The target was the proteic killer suppression protein from Alphaproteobacteria.

Target sequence: MEISFGDARLCAVFNSFRLLCNSYGRDVAHSIIIRMGVLAAAPSLVTVPRKPPISLKAEEGTYSVTLARARRLRFQPWEKGNSASIELEKITAIEIIGVEA

Starting nanobody, numbered sequentially along the chain: QVQLVESGGGLVQAGGSLRLSCAASRYLYGYDVQAWFRRAPGKEREFVAAIRLSDGSTYYADSVKGRFTISRDHAKNTVSLQMNSLRPEDTAVYYCAIGRDPGLPRLSGSYNYWGQGTRVTVSA

Backbone model:
């Protein structure tokens, strides 16, 4: 999938393992790289596993996957859908919101 | 899918200054280098400056070192080129570009998305 950011600062952090480590610690940073690899390689959100260890979850128009240290990576569909029901197969571009506790 | 928009070009006298800005419509994962190139009339496009967004590393053509500064404006989410001590040979169309791999930041082939360009004219 195509992965984007609304903020140049968040983009710069996610594009650097060193900055990820400085922001989130090594364990969480390493898990971010792994999850970003999964999301980047997936053709759409439907192919992202809902089972552990990835555990894709949907929450009020946003989605998350697990990270180390009980953290989660939160993101949303890039297209601002006014459709109430967006099928996971149709979600082919996402925007990273951030890392949650 | 990303659009790059340059601004800040214009006419200036030799010894003057201009500040160019580049705004991106999106910031993509895996695109970490942003650069300025220029094309003078009758010449090929040449490298001017680049910045790696992740760590702030900067790269300059020898012809502009000490006169030009590439920087990120964090408040505006833009990348800028401050051009000081301008000379007539700096006259060109200036292009913003974004690329994936910072390993060869001076090569135009390292860049995937390009702006339309902004004209800078330096009069004697």
């Amino acid at each position: 999938m195509e992965i984007s950011f609304g903020d140049a600062r968040l983009c710069a952090v996610f594009n650097s393992f060193r900055l990820l480590c400085n922001s989130y610690g090594r364990d969480v940073a390493h898990s971010i790289i792994i999850r970003m690899g999964v999301l980047a390689a997936a053709p759409s959100l439907v192919t992202v596993p809902r089972k552990p260890p990835i555990s894709l979850k949907a929450e009020e128009g946003t989605y998350s996957v697990t990270l180390a240290r009980a953290r989660r990576l939160r993101f949303q569909p890039w297209e601002k859908g006014n459709s109430a029901s967006i099928e996971l197969e149709k979600i082919t571009a996402i925007e990273i919101i951030g890392v949650e506790a | 899918q990303v659009q790059l928009v340059e601004s800040g070009g214009g006419l200036v006298q030799a010894g003057g200054s201009l500040r160019l800005s580049c705004a991106a419509s999106r910031y993509l994962y895996g695109y970490d280098v942003q650069a300025w190139f220029r094309r003078a009339p009758g010449k090929e496009r040449e490298f001017v400056a680049a910045i790696r967004l992740s760590d702030g590393s900067t790269y300059y053509a020898d012809s502009v070192k000490g006169r030009f500064t590439i920087s990120r404006d964090h408040a505006k989410n833009t990348v800028s080129l401050q051009m000081n001590s301008l000379r007539p040979e700096d006259t060109a169309v200036y292009y913003c570009a974004i690329g994936r791999d910072p390993g060869l930041p001076r090569l135009s082939g390292s860049y995937n998305y390009w702006g339309q360009g902004t004209r800078v004219t330096v009069s004697a």

Every structure and every effect on binding here was predicted by a model, not measured.

The first round made two swaps in the nanobody's CDR1, Arg26→Asn and Tyr29→Phe. Arg26 had formed a salt bridge with target Glu2 and rested against Ser4 and Trp78. Tyr29 had hydrogen-bonded backbone to backbone with target Ile3, nestling among Ile3, Phe5, Phe14 and Met36. Benchmarked against the template, meaning the best design so far, the variant ranked far lower for predicted binding. It could not be placed reliably, and neither swap could be blamed alone. The template changed only upon improvement, so both were dropped.

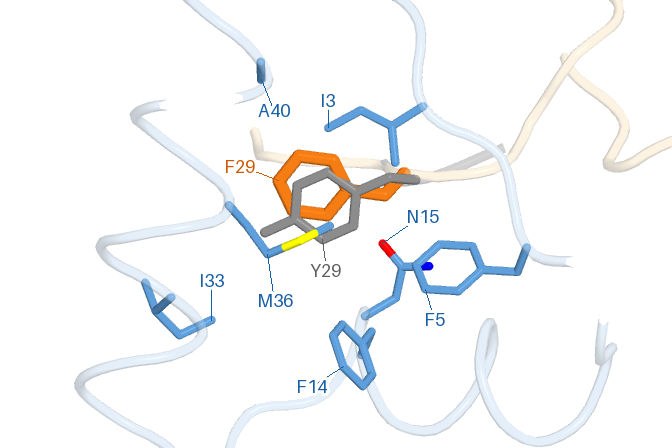
Tyr29→Phe is shown with the old side chain gray, the new one orange, and target residues including Ile3, Phe5 and Met36 blue. In every panel, a dashed line is a polar contact in that particular model; the text counts only contacts that most of the models share.

Next came Leu53→His in CDR2, where the leucine had grazed target Ala12. In summary, the prediction was a neutral change. Histidine found no lasting partner, suggesting that this position contributed little.

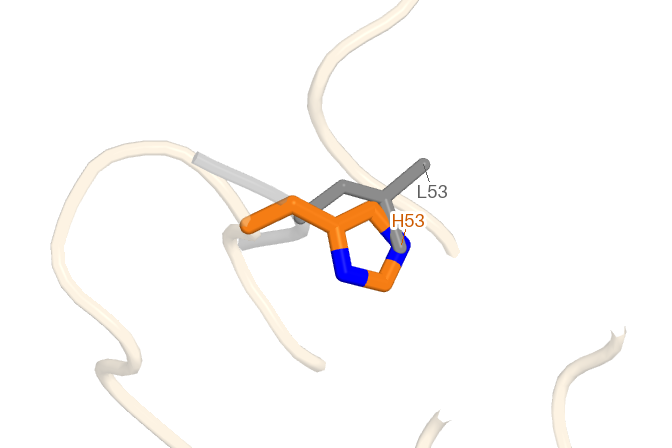
Leu53→His is shown with the old binder overlaid on the new pose and no target residue nearby.

Next door, Arg52→Ser replaced a CDR2 residue with no stable hold on the target. Predicted binding improved greatly, and this became the template. Serine made no steady contact either, but the pose shifted. Binder Val2 and Leu28 settled against target Trp78, and Arg26 moved its salt bridge from target Glu2 to Glu95. Leu28 also left Glu2, and binder Gly30 lost its backbone hydrogen bond to target Asn15. Removing a long, charged side chain may have allowed a better fit indirectly.

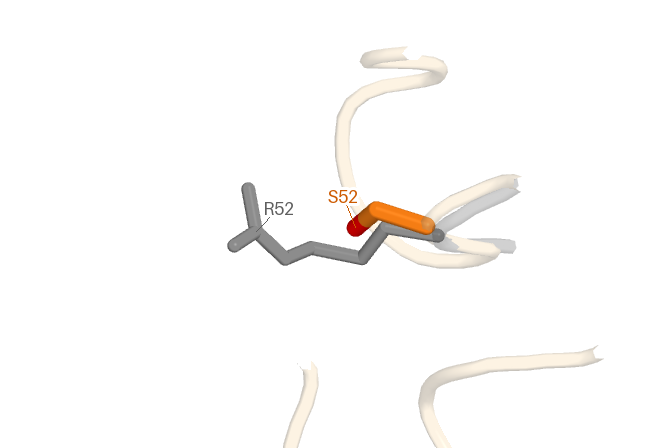
Arg52→Ser is shown with the old binder overlaid on the new pose and no target residue in range.

Back in CDR1, Tyr31→Trp changed a residue that leaned on target Glu2 and hydrogen-bonded to it. Against the template, the variant lost on predicted affinity. Tryptophan kept the packing but not the hydrogen bond, probably because it lacked tyrosine's well-placed hydroxyl.

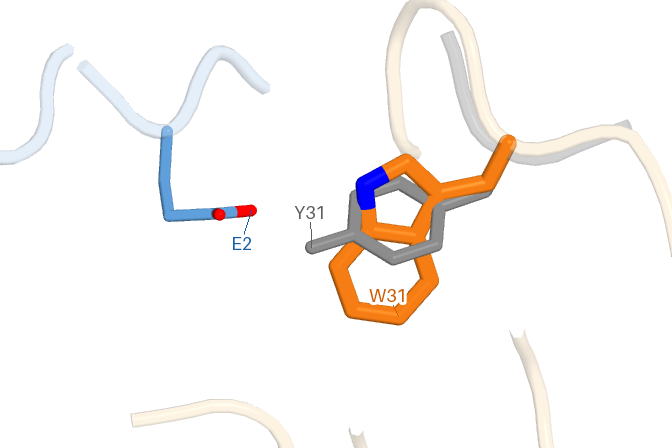
Tyr31→Trp is shown beside target Glu2.

Round five combined Leu28→Ile and Tyr29→Phe in CDR1. Leu28 had touched target Trp78, while Tyr29 held its backbone bond to target Ile3 and lay against Ile3, Phe5 and Met36. Compared with the template, the pair ranked far lower for modelled binding. Phenylalanine kept those contacts, but Ile28 met target Glu2 in a shifted pose. Binder Val2 left Trp78 and Tyr31 left Glu2, although contacts with target Asn15 and Ala8 returned. Isoleucine's branching near the backbone may have disturbed the loop, or the missing hydroxyl may have mattered.

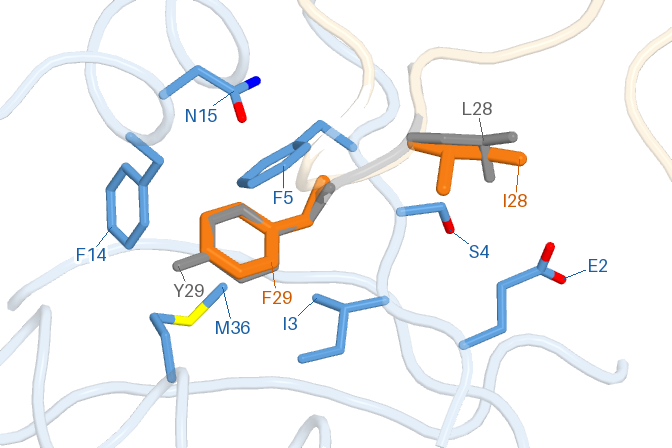
Leu28→Ile and Tyr29→Phe are shown among target residues including Glu2, Ile3, Phe5 and Met36.

Then came Arg26→Asn with Tyr31→Asp. Arg26 had bridged to target Glu95 and touched Ser4 and Trp78, and Tyr31 had bonded to target Glu2. The predicted result was a large setback. No dependable pose emerged, but removing a positive charge and adding a negative one near two glutamates was plausibly unfavorable.

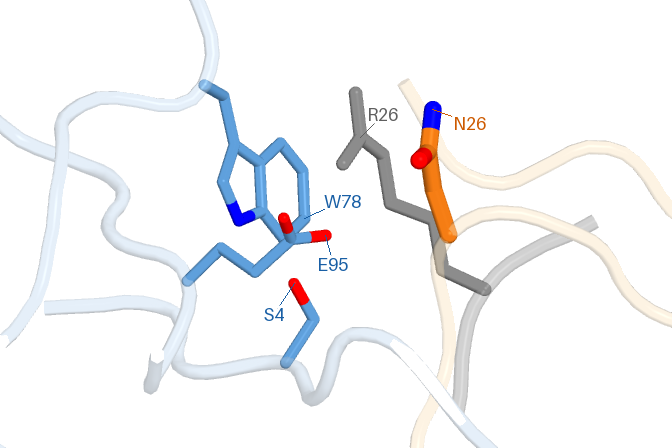
Arg26→Asn is overlaid on the earlier pose beside target Ser4, Trp78 and Glu95.

In CDR3, Arg100→Phe replaced a residue that formed a salt bridge with target Glu2. Computed binding deteriorated sharply versus the template. The model could not settle on a pose. Since phenylalanine cannot pair with a carboxylate, the lost bridge was the likely cause.

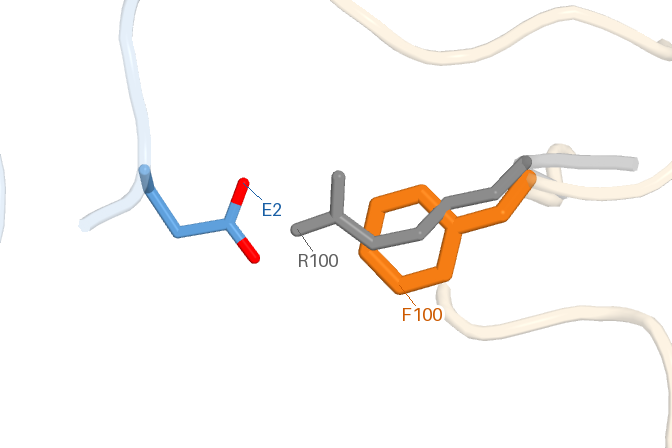
Arg100→Phe is overlaid on the earlier pose beside target Glu2.

Round eight paired Gly30→Ala with Tyr31→Trp in CDR1. The glycine had brushed target Asn15, and the tyrosine had bonded to Glu2. Against the template, this variant lost heavily on expected affinity, and its placement was uncertain. It fell further than Tyr31→Trp alone, hinting that position 30 needed glycine's small size or backbone freedom.

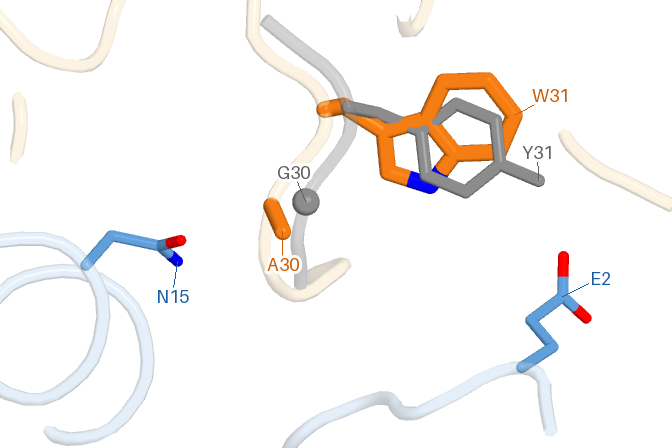
Gly30→Ala and Tyr31→Trp are shown with target Glu2 and Asn15.

Tyr27→Ser and Tyr31→His followed in the same loop. Tyr27 had shared a backbone hydrogen bond with target Phe5 and covered Asp7, Ala8 and Cys11, while Tyr31 engaged target Glu2. Set beside the template, the variant ranked lower for predicted binding. Ser27 kept the backbone bond and Cys11 but lost Asp7 and Ala8, and His31 scarcely reached Glu2. Both replacements were probably too short.

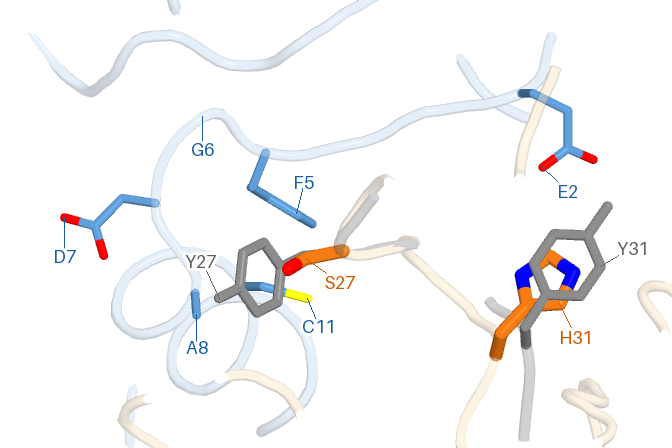
Tyr27→Ser and Tyr31→His are shown with target residues including Glu2, Phe5, Ala8 and Cys11.

Round ten tried Arg26→Met and Arg100→Tyr, replacing the salt-bridge partners of target Glu95 and Glu2, respectively. The prediction amounted to a major setback. There was no trustworthy pose to inspect, though two neutral side chains presumably suited this acidic patch poorly.

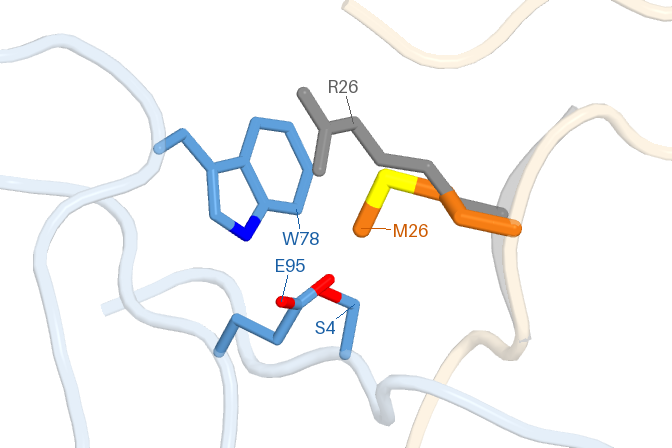
Arg26→Met is overlaid on the earlier pose beside target Ser4, Trp78 and Glu95.

Next were Tyr31→Phe, at the hydrogen bond to target Glu2, and Leu107→Glu, at a CDR3 position without steady contact. Modelled binding deteriorated relative to the template. Phe31 only skimmed target Asn15, and Glu107 found no partner. The binder gained contacts with target Phe14 and Asn15, and its Leu28 moved to Glu2, but its hold on Trp78 loosened and the Glu95 bridge broke. The missing hydroxyl was a plausible cause, though not an isolated one.

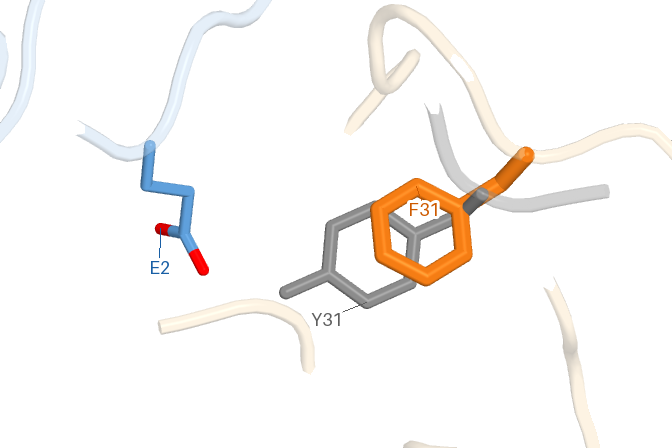
Tyr31→Phe is shown beside target Glu2.

Round twelve brought Tyr29→Met and Arg100→His. The tyrosine had sat against target Ile3, Phe5 and Met36, and the arginine had paired with Glu2. On predicted affinity, the variant lost to the template by a wide margin. No reliable arrangement emerged, and losing either the aromatic packing or the charge pair could have been responsible.

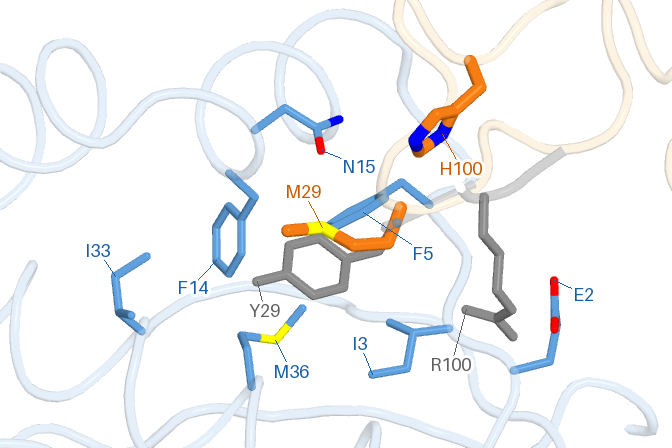
Tyr29→Met and Arg100→His are shown with target residues including Glu2, Ile3, Phe5 and Met36.

Tyr29→Leu then altered that same hydrophobic contact, alongside Pro105→Ile at a CDR3 position with no regular target partner. Benchmarked against the template, the pair ranked far lower for computed binding. Its pose was unresolved. Leucine may have been a poor substitute for the flat ring, although a change in CDR3 shape could also have contributed.

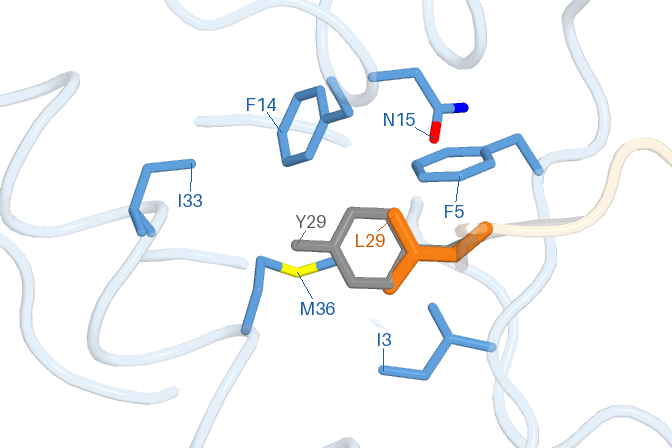
Tyr29→Leu is shown among target residues including Ile3, Phe5, Phe14 and Met36.

Round fourteen made Asp32→Arg in CDR1 and Ser108→Ala in CDR3, where neither residue had steadily touched the target. The prediction was an improvement, and both swaps entered the template. The new side chains also lacked stable contacts, but framework His74 now rested on target Ala8. A more positive CDR1 might have suited the target's glutamates, though the contacts did not establish that.

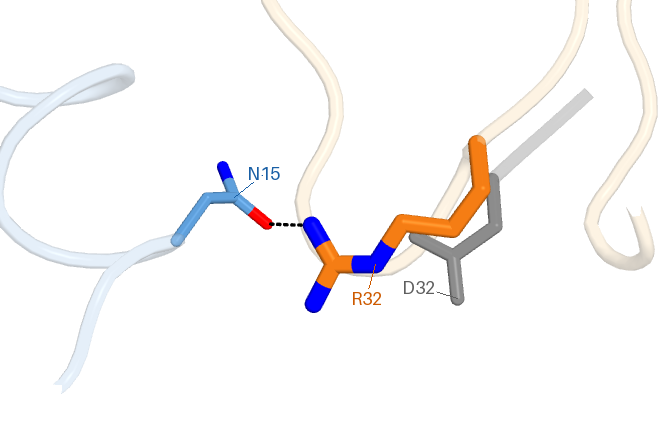
Asp32→Arg is shown with target Asn15.

Ser54→Thr in CDR2 and Pro105→Ala in CDR3 also changed residues without persistent contacts. Predicted binding held about steady, so the template stayed. Neither replacement engaged the target, which probably explained the tolerance.

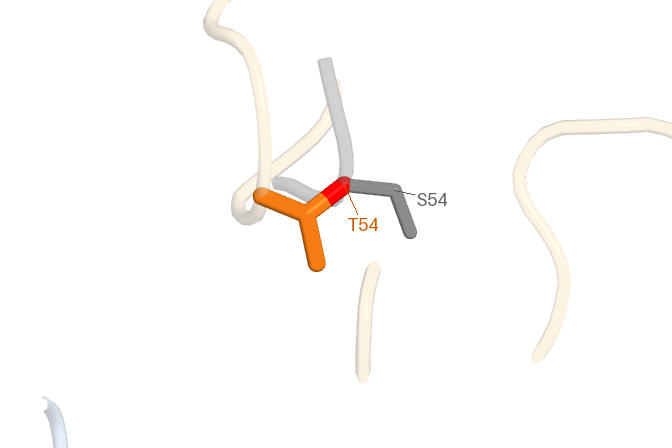
Ser54→Thr is shown with no target residue close enough to draw.

Pro105→Ala appeared again with Gln34→Arg in CDR1, where the glutamine likewise had no steady target partner. Against the template, this variant won on predicted affinity, and both swaps were kept. Neither made a lasting contact, leaving the gain unexplained. The previous round pointed toward Arg34, perhaps through its charge, but that swap was never tried alone.

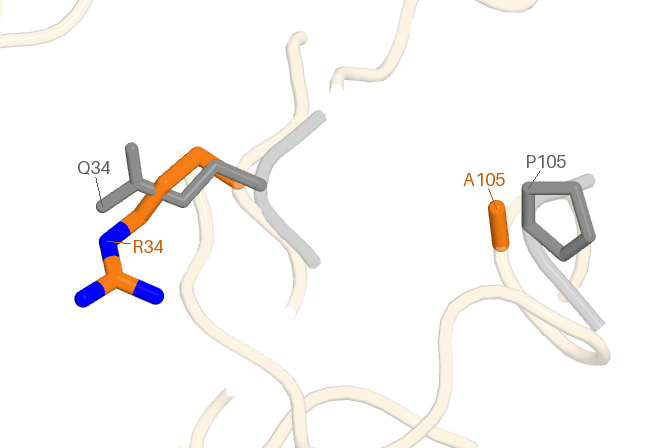
Gln34→Arg and Pro105→Ala are shown with no target residue nearby.

Round seventeen combined Tyr31→Asp and Leu107→Glu. The tyrosine had bonded to target Glu2, while the leucine had no settled contact. Compared with the template, the variant ranked lower for predicted binding and was dropped. Asp31 merely grazed target Asn15, and binder Arg100 lost its bridge to Glu2. Elsewhere, CDR1 contacts rearranged and binder His74 left target Cys11. Repulsion between the added acids and Glu2 was a reasonable explanation.

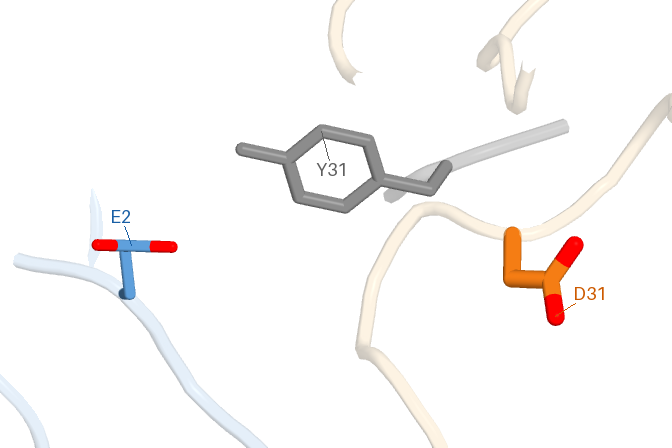
Tyr31→Asp is shown beside target Glu2.

The best design therefore carried Asp32→Arg, Gln34→Arg, Arg52→Ser, Pro105→Ala and Ser108→Ala. It ranked far above the start for predicted binding, with a confidently modelled interface.

Final sequence: QVQLVESGGGLVQAGGSLRLSCAASRYLYGYRVRAWFRRAPGKEREFVAAISLSDGSTYYADSVKGRFTISRDHAKNTVSLQMNSLRPEDTAVYYCAIGRDPGLARLAGSYNYWGQGTRVTVSA

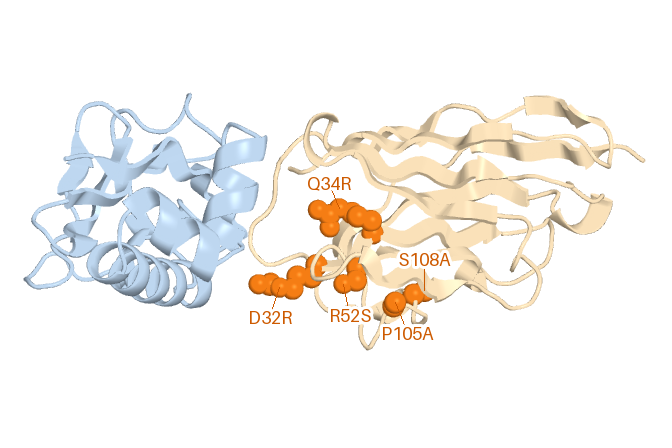
The final complex is shown with the target pale blue, the binder pale orange and the changed side chains as orange spheres.

So what did this target want? The predictions favored a CDR1 lying along a target strand, with binder Tyr27 and Tyr29 bonded through their backbones to target Phe5 and Ile3. Tyrosine suited both positions, the first covering target Asp7, Ala8 and Cys11, the second Ile3, Phe5, Asn15 and Met36. Binder Val2, Leu28 and the long Arg26 gathered around target Trp78, the small Gly30 bonded to target Asn15, and His74 held target Ala8 and Cys11. Target Glu2 called for donors and positive charge, supplied by binder Tyr31, Tyr113 and Arg100.

The predictions went against variants that replaced those CDR1 tyrosines, removed the contacting arginines or put an acid near Glu2. They favored preserving that core and changing residues outside direct contact, with serine at 52 and, less certainly, arginines at 32 and 34.